Client: The surface in question is a mostly helical patch on a DNA-binding transcriptional regulator of the MarR family from Actinomycetes. Nonpolar side chains lie there beside acidic and basic ones, with a short loop at one edge. The binder covering it is a nanobody, a single antibody domain that reaches its target mainly through three loops, CDR1 to CDR3. Here are the two starting sequences.
Target: MNTLEPTAAERAEPRWLTPKERQLWLALVEFTNGLPRAIDRQLSQDSDVSGVEYSVLAAVSEASPEGVRSSDLAAQLQWERSRVSHLLRRMEARGFIGRCAASADGRGQEISLTEDGWATIRGAAPGHVEMVRETIFDPISVDQQDQLLSAIGSIREAFNERGLW
Starting binder: QVQLQESGGGLVQAGGSLRLSCAASAADFRYFFMGWYRQAPGKERAAAAAAYDSDYTWAADSVKGRFTISRDNAKNTVYLQMNSLKPEDTAVYYCAAARNPLSPIKYWGQGTQVTVSS

Computed backbone of the complex, before any changes:
Amino acid sequence: MNTLEPTAAERAEPRWLTPKERQLWLALVEFTNGLPRAIDRQLSQDSDVSGVEYSVLAAVSEASPEGVRSSDLAAQLQWERSRVSHLLRRMEARGFIGRCAASADGRGQEISLTEDGWATIRGAAPGHVEMVRETIFDPISVDQQDQLLSAIGSIREAFNERGLW
Amino acid sequence: QVQLQESGGGLVQAGGSLRLSCAASAADFRYFFMGWYRQAPGKERAAAAAAYDSDYTWAADSVKGRFTISRDNAKNTVYLQMNSLKPEDTAVYYCAAARNPLSPIKYWGQGTQVTVSS
Repeated sequence: MNTLEPTAAERAEPRWLTPKERQLWLALVEFTNGLPRAIDRQLSQDSDVSGVEYSVLAAVSEASPEGVRSSDLAAQLQWERSRVSHLLRRMEARGFIGRCAASADGRGQEISLTEDGWATIRGAAPGHVEMVRETIFDPISVDQQDQLLSAIGSIREAFNERGLW
Repeated sequence: QVQLQESGGGLVQAGGSLRLSCAASAADFRYFFMGWYRQAPGKERAAAAAAYDSDYTWAADSVKGRFTISRDNAKNTVYLQMNSLKPEDTAVYYCAAARNPLSPIKYWGQGTQVTVSS
């Protein structure tokens, strides 16, 4: 069916969610609020890093040896630049990261891992992967995984079309 | 920085076997997530097999029992043994890598063609 979205003058009231859609929406909200906390708990207990520190270590390691700019990290984490800057300063003080001014263009600073940063991510990764397997993927079937991946893809595209993502 | 080079593709009759190899130019290869992806004509690229380390491997249901991934960290090489090949296995096979097990795939080989004739 080819329909145009109605104008504001044509809308009478919202298209309310069905009971099942409401249940799914509430579950999604709970999951997105709880997942970072669960990740923090596992990483703190096993490896003495926070979830966001782990995310930075992973992102910077993937960009080795070139490094990554703080602005690219902010976009990847979907954080404001000031929040990323505070995190990076703390991680630098912990000895996990360093800054490199010798980019090909000579512009700005690139974030790279120190020897301790590499040891930290390599030590943390196996337990983190095992937690992800046990809590997310072991409980669901291959068919559920395929359906979830497809649904997430469709939802992301809708956000992108609305300019919200 | 990381380069992946596949070899071992070619033409094979249904029921036959091939062994693909992927040589990696990388320090710290043993920490990489390694995988084989394939792209059949008109289809999206999909994972066929993966190795997180020597002790844990995975294969897609469509190839389970027929394809076996293995890795030799001393030679910086990952292999895909493909047995009992079927015409539907015809695809370009890509070696893939990420530095961390949960990171997006960043490194891809150029691909090697596997053609299975009926």
Which residues matter at the outset?

Consultant: First, a caution: the structures and the outcomes alike are computed by models, and nothing here has been measured. Numbering runs sequentially along each chain. On the target, the patch includes Tyr54, Ala58, Ser61 and Glu62 on one side, and Glu115, Trp118, Ile121, Arg122, Ala125, Pro126 and Val129 on the other, with Ser64 and Pro65 in the loop. In the starting model, the binder's CDR3 does most of the work. Its Arg99 and Asn100 sit near the target's Ala58 and Glu62, its Pro101 and Leu102 cover Val129, and its Ser103 and Lys106 hydrogen-bond at Glu62. From CDR1, the binder's Asp28 forms a salt bridge with the target's Arg122, and its Tyr31 rests against that same arginine.

Client: Take the first mutant, which pairs Arg30→Lys in CDR1 with Tyr52→Trp in CDR2. One keeps a positive charge; the other enlarges an aromatic ring system. What happens?

Consultant: The pair is predicted to be beneficial, so both mutations enter the working design. Neither original side chain has a steady contact with the target. In the new model, the backbone of Lys30 hydrogen-bonds to the target's Arg122. Trp52 hydrogen-bonds to Arg122 through both its backbone and its side chain, and it also lies against Ala125 and Pro126. Tryptophan's broad aromatic surface probably suits this patch, though the pair doesn't separate its effect from that of Lys30.

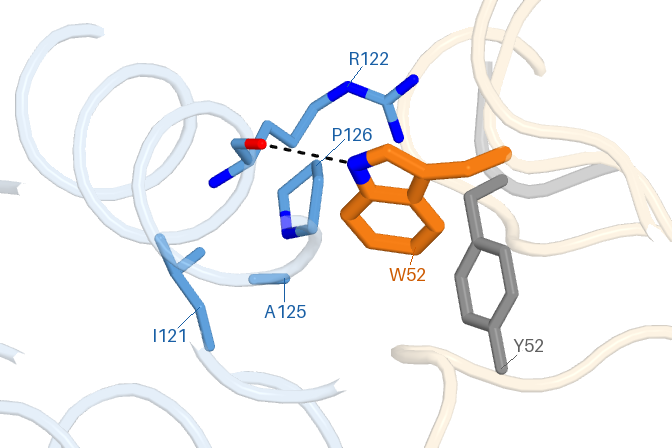
Tyr52→Trp in the binder, with the old side chain in gray, the new one in orange, and the target's Ile121, Arg122, Ala125 and Pro126 in blue. Only one of the repeated predictions is pictured each time, with dashes for its possible hydrogen bonds; the discussion ignores those that don't recur across predictions.

Client: Next is Tyr31→Trp in CDR1, one aromatic side chain for another. Does the extra size matter?

Consultant: It is predicted to be neutral, and the working design keeps Tyr31. Both side chains pack against the target's Trp118 and Arg122, and the binder's backbone at this position hydrogen-bonds to Arg122 in both models. With the same contacts on each side, a similar prediction is unsurprising.

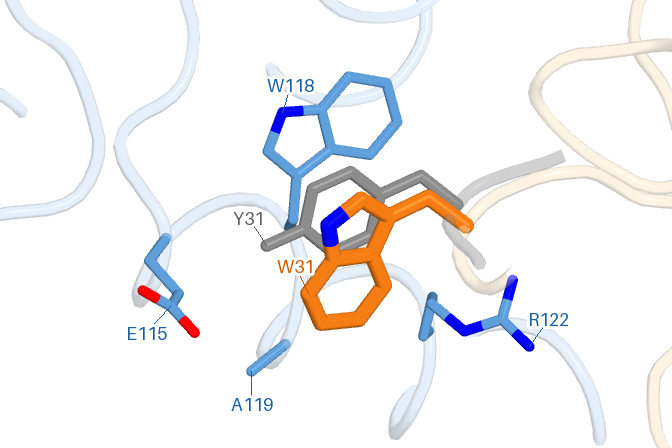
Tyr31→Trp in the binder, beside the target's Glu115, Trp118, Ala119 and Arg122.

Client: What if position 31 becomes aliphatic while CDR3 loses a charge? That mutant carries Tyr31→Ile and Arg99→Leu.

Consultant: Together they are predicted to be strongly deleterious, and the working design is unchanged. The model no longer settles on a reliable placement, so no new contacts can be read. At stake are Tyr31's contacts with the target's Trp118 and Arg122, and those of Arg99, whose side chain hydrogen-bonds around Ser61 and Ser64 and lies against Glu62 and Trp118. Leucine cannot make those hydrogen bonds, which may contribute, but the mutant doesn't show which change does the harm.

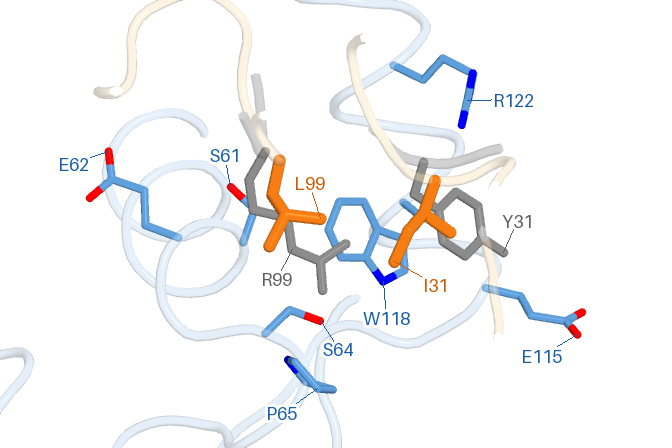
Tyr31→Ile and Arg99→Leu in the binder, with the target's Ser61, Glu62, Ser64, Pro65, Glu115, Trp118 and Arg122.

Client: Another CDR1 mutant combines Asp28→Gln with Tyr31→Leu. One removes a negative charge, the other an aromatic ring. How does it fare?

Consultant: Strongly deleterious, according to the prediction, so neither mutation is kept. The placement is again unreliable. In the working design, Asp28 only grazes the target's Ser64, while Tyr31 has the fuller contact with Trp118 and Arg122. Losing the aromatic ring is a plausible part of the problem, but the two changes can't be separated.

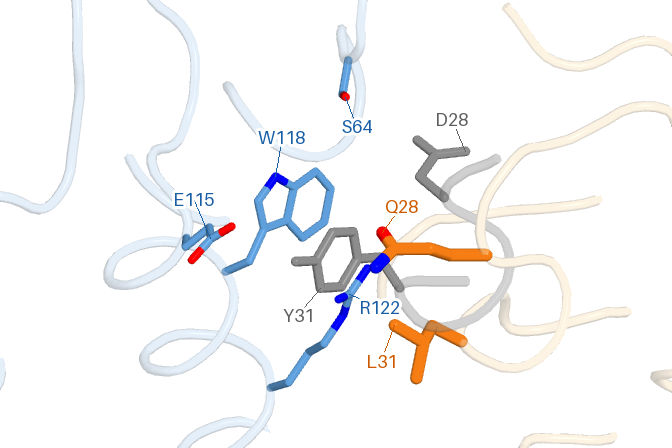
Asp28→Gln and Tyr31→Leu in the binder, near the target's Ser64, Glu115, Trp118 and Arg122.

Client: Then consider CDR3 alone, with Arg99→Lys and Leu102→Phe. The charge survives, and the nonpolar residue grows.

Consultant: This mutant is also predicted to be strongly deleterious; the working design retains Arg99 and Leu102. No dependable pose emerges. Before the change, Arg99 engages the target's Ser61, Glu62, Ser64 and Trp118, and Leu102 rests on Val129. The bulkier phenylalanine may fit poorly there, but the lysine could equally be responsible.

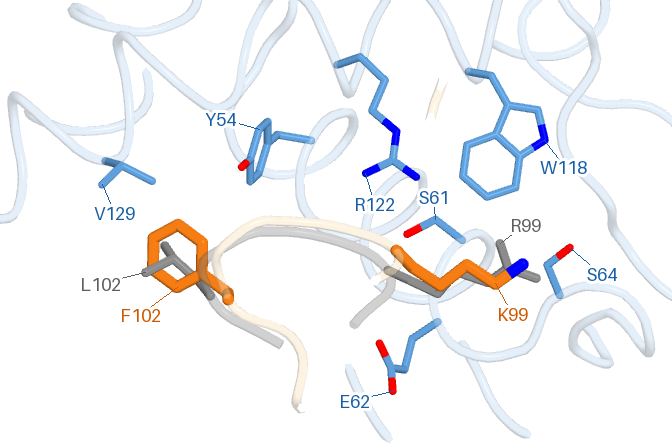
Arg99→Lys and Leu102→Phe in the binder, with the target's Tyr54, Ser61, Glu62, Ser64, Trp118, Arg122 and Val129.

Client: Asp28→Asn comes by itself. The shape hardly changes, but the negative charge goes. Is that tolerated?

Consultant: No: the single mutation is predicted to be strongly deleterious, and Asp28 stays. The model loses confidence in where the binder sits. Asp28's slight contact with the target's Ser64 doesn't explain so large an effect. The lost charge is the obvious chemical difference, but its role remains a guess.

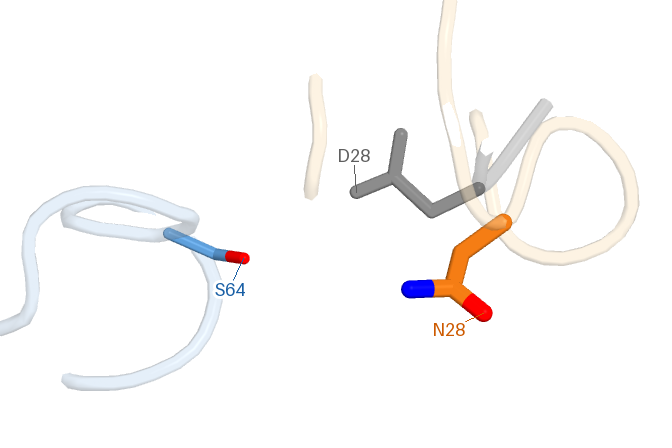
Asp28→Asn in the binder, laid onto the earlier design's pose, with the target's Ser64.

Client: Now Trp52→Met, which swaps the CDR2 tryptophan for a flexible, nonpolar side chain. Can methionine stand in?

Consultant: It is predicted to be strongly deleterious, so Trp52 remains. In the working design, that tryptophan packs against the target's Arg122, Ala125 and Pro126, and its side chain hydrogen-bonds to the backbone of Arg122. Methionine has neither the aromatic surface nor a side-chain group suited to that hydrogen bond, a likely reason the model finds no trustworthy pose.

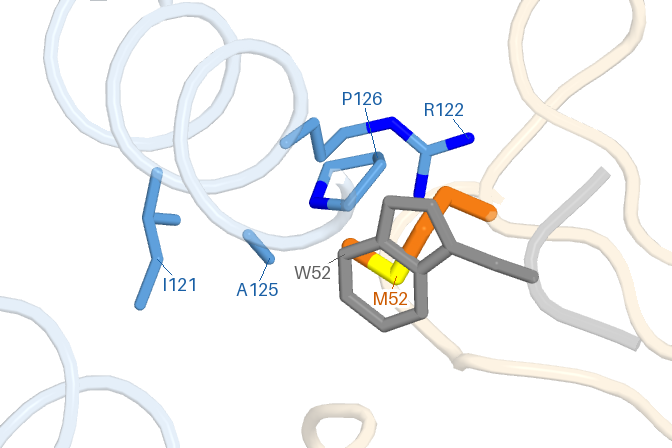
Trp52→Met in the binder, facing the target's Ile121, Arg122, Ala125 and Pro126.

Client: The next mutant joins Phe32→Gln in CDR1 to Leu102→Val in CDR3. What is the verdict?

Consultant: The combination is predicted to be strongly deleterious and is not carried forward. Phe32 has only a marginal contact with the target's Arg122, whereas Leu102 packs on Val129. Valine is smaller and may fill that spot less well, but glutamine also puts a polar group where an aromatic one was. With no reliable new pose, the blame can't be assigned.

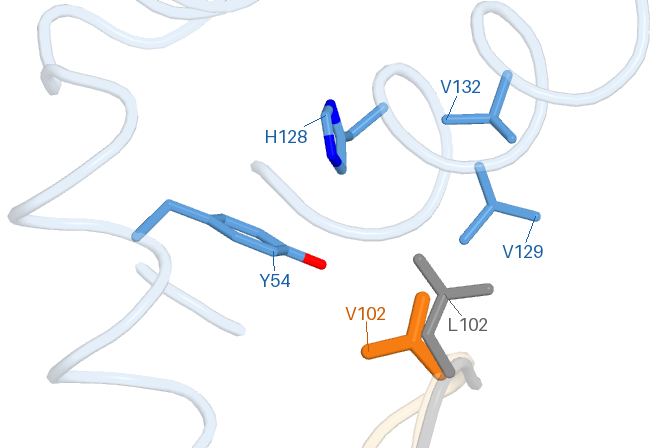
Leu102→Val in the binder, near the target's Tyr54, His128, Val129 and Val132.

Client: Suppose both charges are kept but the side chains change, with Asp28→Glu and Arg99→Lys. Is charge enough?

Consultant: Apparently not for this pair, which is predicted to be strongly deleterious. The working design stands. Arg99's hydrogen bonds around the target's Ser61 and Ser64 belong to a larger, differently shaped head group than lysine's, so matching charge alone may not replace it. Glutamate's greater length at position 28 could matter too, and the uncertain pose leaves that open.

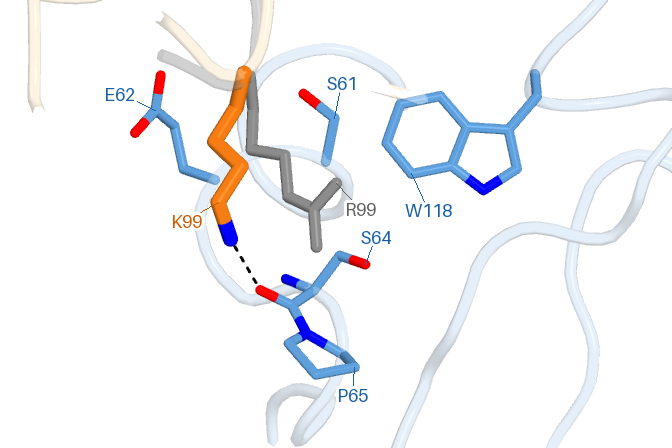
Arg99→Lys in the binder, with the target's Ser61, Glu62, Ser64, Pro65 and Trp118.

Client: Back to position 31, with Tyr31→His alone. The ring becomes smaller and more polar. Better or worse?

Consultant: Tyr31→His is predicted to be beneficial and joins the working design. His31 hydrogen-bonds to the target's Glu115 and still packs on Trp118, though the earlier contacts with Arg122 disappear. Nearby, the binder's Lys30 gains a salt bridge with Glu115, and Trp52 now reaches Trp118 and Ile121. A polar aromatic side chain plausibly suits a site that offers both an acid and a tryptophan.

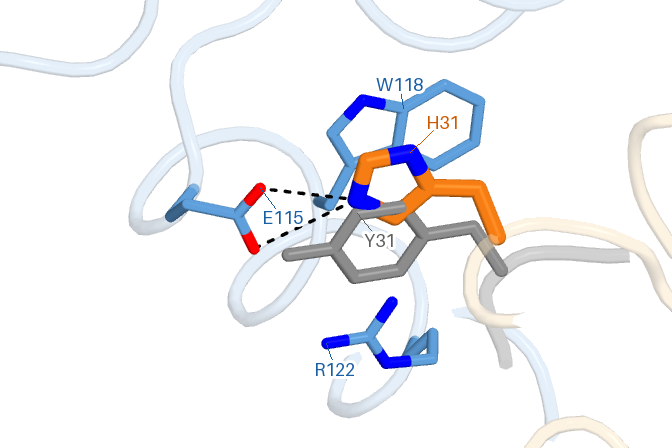
Tyr31→His in the binder, beside the target's Glu115, Trp118 and Arg122.

Client: Does histidine also work in CDR3? This mutant has Arg99→His only.

Consultant: Here the mutation is predicted to be neutral, and Arg99 is retained. Both side chains pack on the target's Ser61, Glu62 and Ser64. Arginine hydrogen-bonds to the backbone of Ser64; histidine does so to that of Ser61. The binder's Ser103 gains contact with Glu62, but its Asp53 loses a salt bridge with Arg122. These exchanges may roughly cancel.

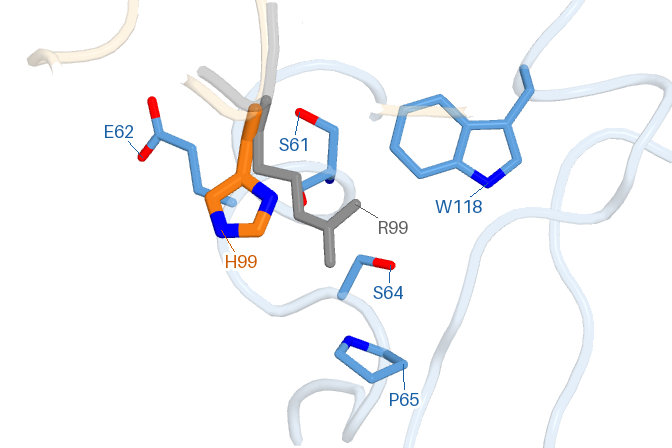
Arg99→His in the binder, with the target's Ser61, Glu62, Ser64, Pro65 and Trp118.

Client: Phe33→Leu replaces an aromatic CDR1 residue with a smaller aliphatic one. What does that do?

Consultant: It is predicted to be beneficial, so Leu33 is carried forward. The contacts don't explain why. Neither side chain steadily touches the target, and the only listed change is a loss, Trp52's packing on the target's Trp118. An indirect effect within the binder is possible, but unproven.

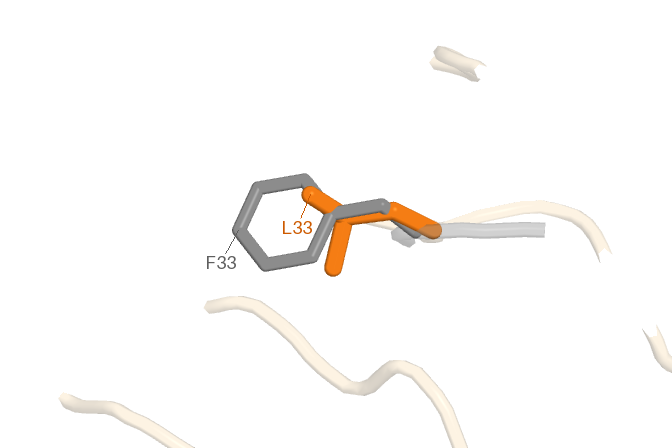
Phe33→Leu in the binder, where no target residue is close enough to be drawn.

Client: Next, Tyr56→Phe in CDR2 accompanies Asn100→His in CDR3. One loses a hydroxyl; the other gains a ring. Does the pair help?

Consultant: Yes, it is predicted to be beneficial, and both mutations are kept. Position 56 packs on the target's Pro126 before and after. At position 100, asparagine's hydrogen bond to Ser61 gives way to histidine's hydrogen bond to Tyr54, with added packing on Tyr54 and Ile121. The new ring contacts may favor His100, but Phe56 arrived with it, so the credit is shared.

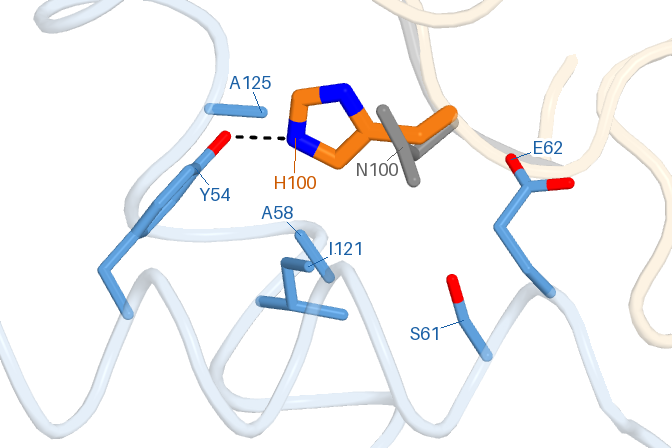
Asn100→His in the binder, with the target's Tyr54, Ala58, Ser61, Glu62, Ile121 and Ala125.

Client: Three mutations come together next: Phe32→Leu, Phe56→Leu and Arg99→Tyr. What is the result?

Consultant: The trio is predicted to be beneficial, and all three enter the working design. Leu32 has no steady target contact, like Phe32 before it. Leu56 shifts from the target's Pro126 to Arg122. Tyr99 gives up arginine's hydrogen bond to Ser64 and its contact with Glu62, but packs on Trp118 as well as Ser61 and Ser64. Elsewhere in the binder, Ser103 packs on Glu62 and Lys106 hydrogen-bonds to the backbone of Ser64, while Asp28 loses a hydrogen bond to Ser64. Aromatic contact with Trp118 may help, but no single mutation can be credited.

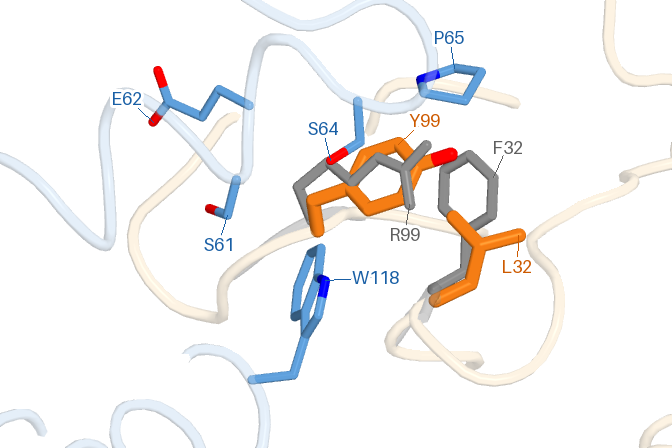
Phe32→Leu and Arg99→Tyr in the binder, near the target's Ser61, Glu62, Ser64, Pro65 and Trp118.

Client: And Pro101→Tyr, at the nonpolar part of CDR3?

Consultant: It is predicted to be strongly deleterious, so Pro101 stays. Oddly, both residues pack on the target's Ala125 and Val129, so the listed contacts don't account for the drop. Tyrosine is much bulkier and lacks proline's rigidity; either difference might matter.

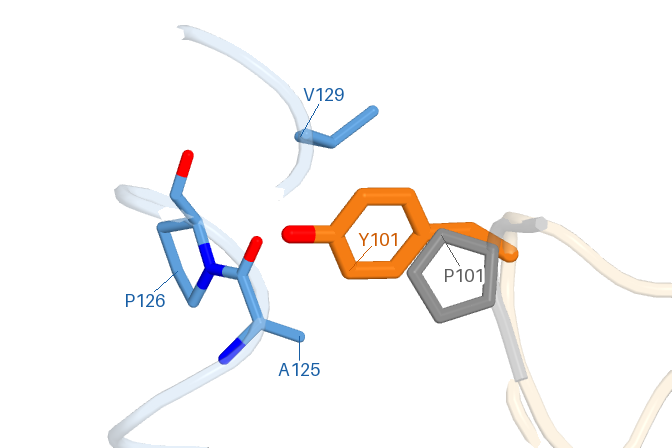
Pro101→Tyr in the binder, against the target's Ala125, Pro126 and Val129.

Client: What about restoring two earlier residues at once, His31→Tyr and Tyr99→Arg?

Consultant: The double reversion is predicted to be deleterious, though less severely, and the working design keeps His31 and Tyr99. Tyr31 still packs on the target's Trp118 but lacks histidine's hydrogen bonds to Glu115 and Trp118. Arg99 regains Glu62 and Ser64 but loses Trp118. Several backbone hydrogen bonds to Arg122 return, while Lys106 loses its link to Ser64. Losing the polar contacts of His31 may contribute, though the pair leaves the shares unknown.

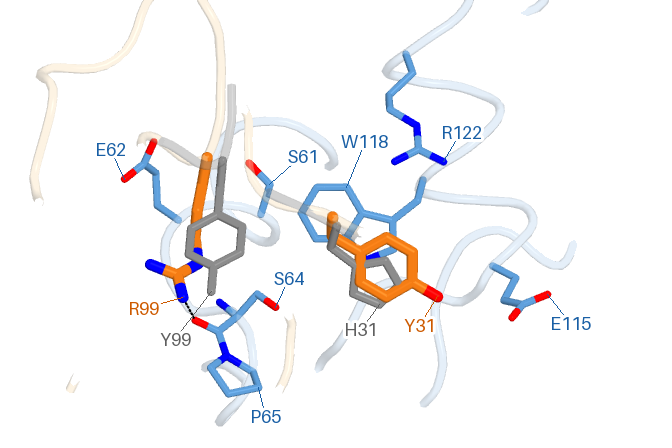
His31→Tyr and Tyr99→Arg in the binder, with the target's Ser61, Glu62, Ser64, Pro65, Glu115, Trp118 and Arg122.

Client: Which design stands as the overall best?

Consultant: The one completed by Phe32→Leu, Phe56→Leu and Arg99→Tyr. It is predicted to be far better than the starting binder, with a confidently modelled interface.
Final binder: QVQLQESGGGLVQAGGSLRLSCAASAADFKHLLMGWYRQAPGKERAAAAAAWDSDLTWAADSVKGRFTISRDNAKNTVYLQMNSLKPEDTAVYYCAAAYHPLSPIKYWGQGTQVTVSS

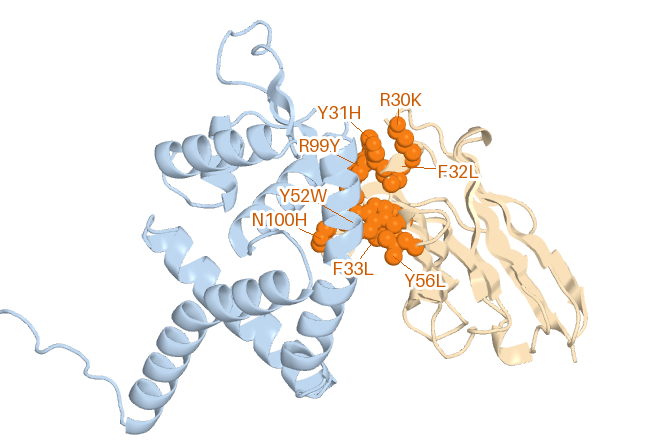
The whole final complex, with the target in pale blue, the binder in pale orange, and the side chains that differ from the start as orange spheres.

Client: So what does this target want from a binder?

Consultant: The predictions favor a large aromatic at position 52, where tryptophan covers the target's Ile121, Arg122 and Ala125; methionine fails there. At position 31, they favor histidine, which meets Glu115 and Trp118. Tyrosine and tryptophan score alike but lower, and isoleucine and leucine appear only in failed pairs. Lys30 complements Glu115, although it arrived with Trp52.

In CDR3, His100 reaches Tyr54 and Ile121, and Tyr99 reaches Trp118, but both came in with other mutations. Arginine and histidine are near equals at position 99, while lysine and leucine there belong only to failed combinations. Pro101 and Leu102 cover the nonpolar ground around Val129. Replacing the proline is predicted to be costly, and both leucine replacements failed in company. Ser103 and Lys106 hydrogen-bond at Glu62 and were never varied, so keeping them is simply prudent.

Asp28 is best left alone: even asparagine fails, for reasons the contacts don't reveal. Leu33 helps without touching the target, a reminder that contacts tell only part of the story. The benefits of Leu32 and Leu56 remain tied to the mutations that came with them.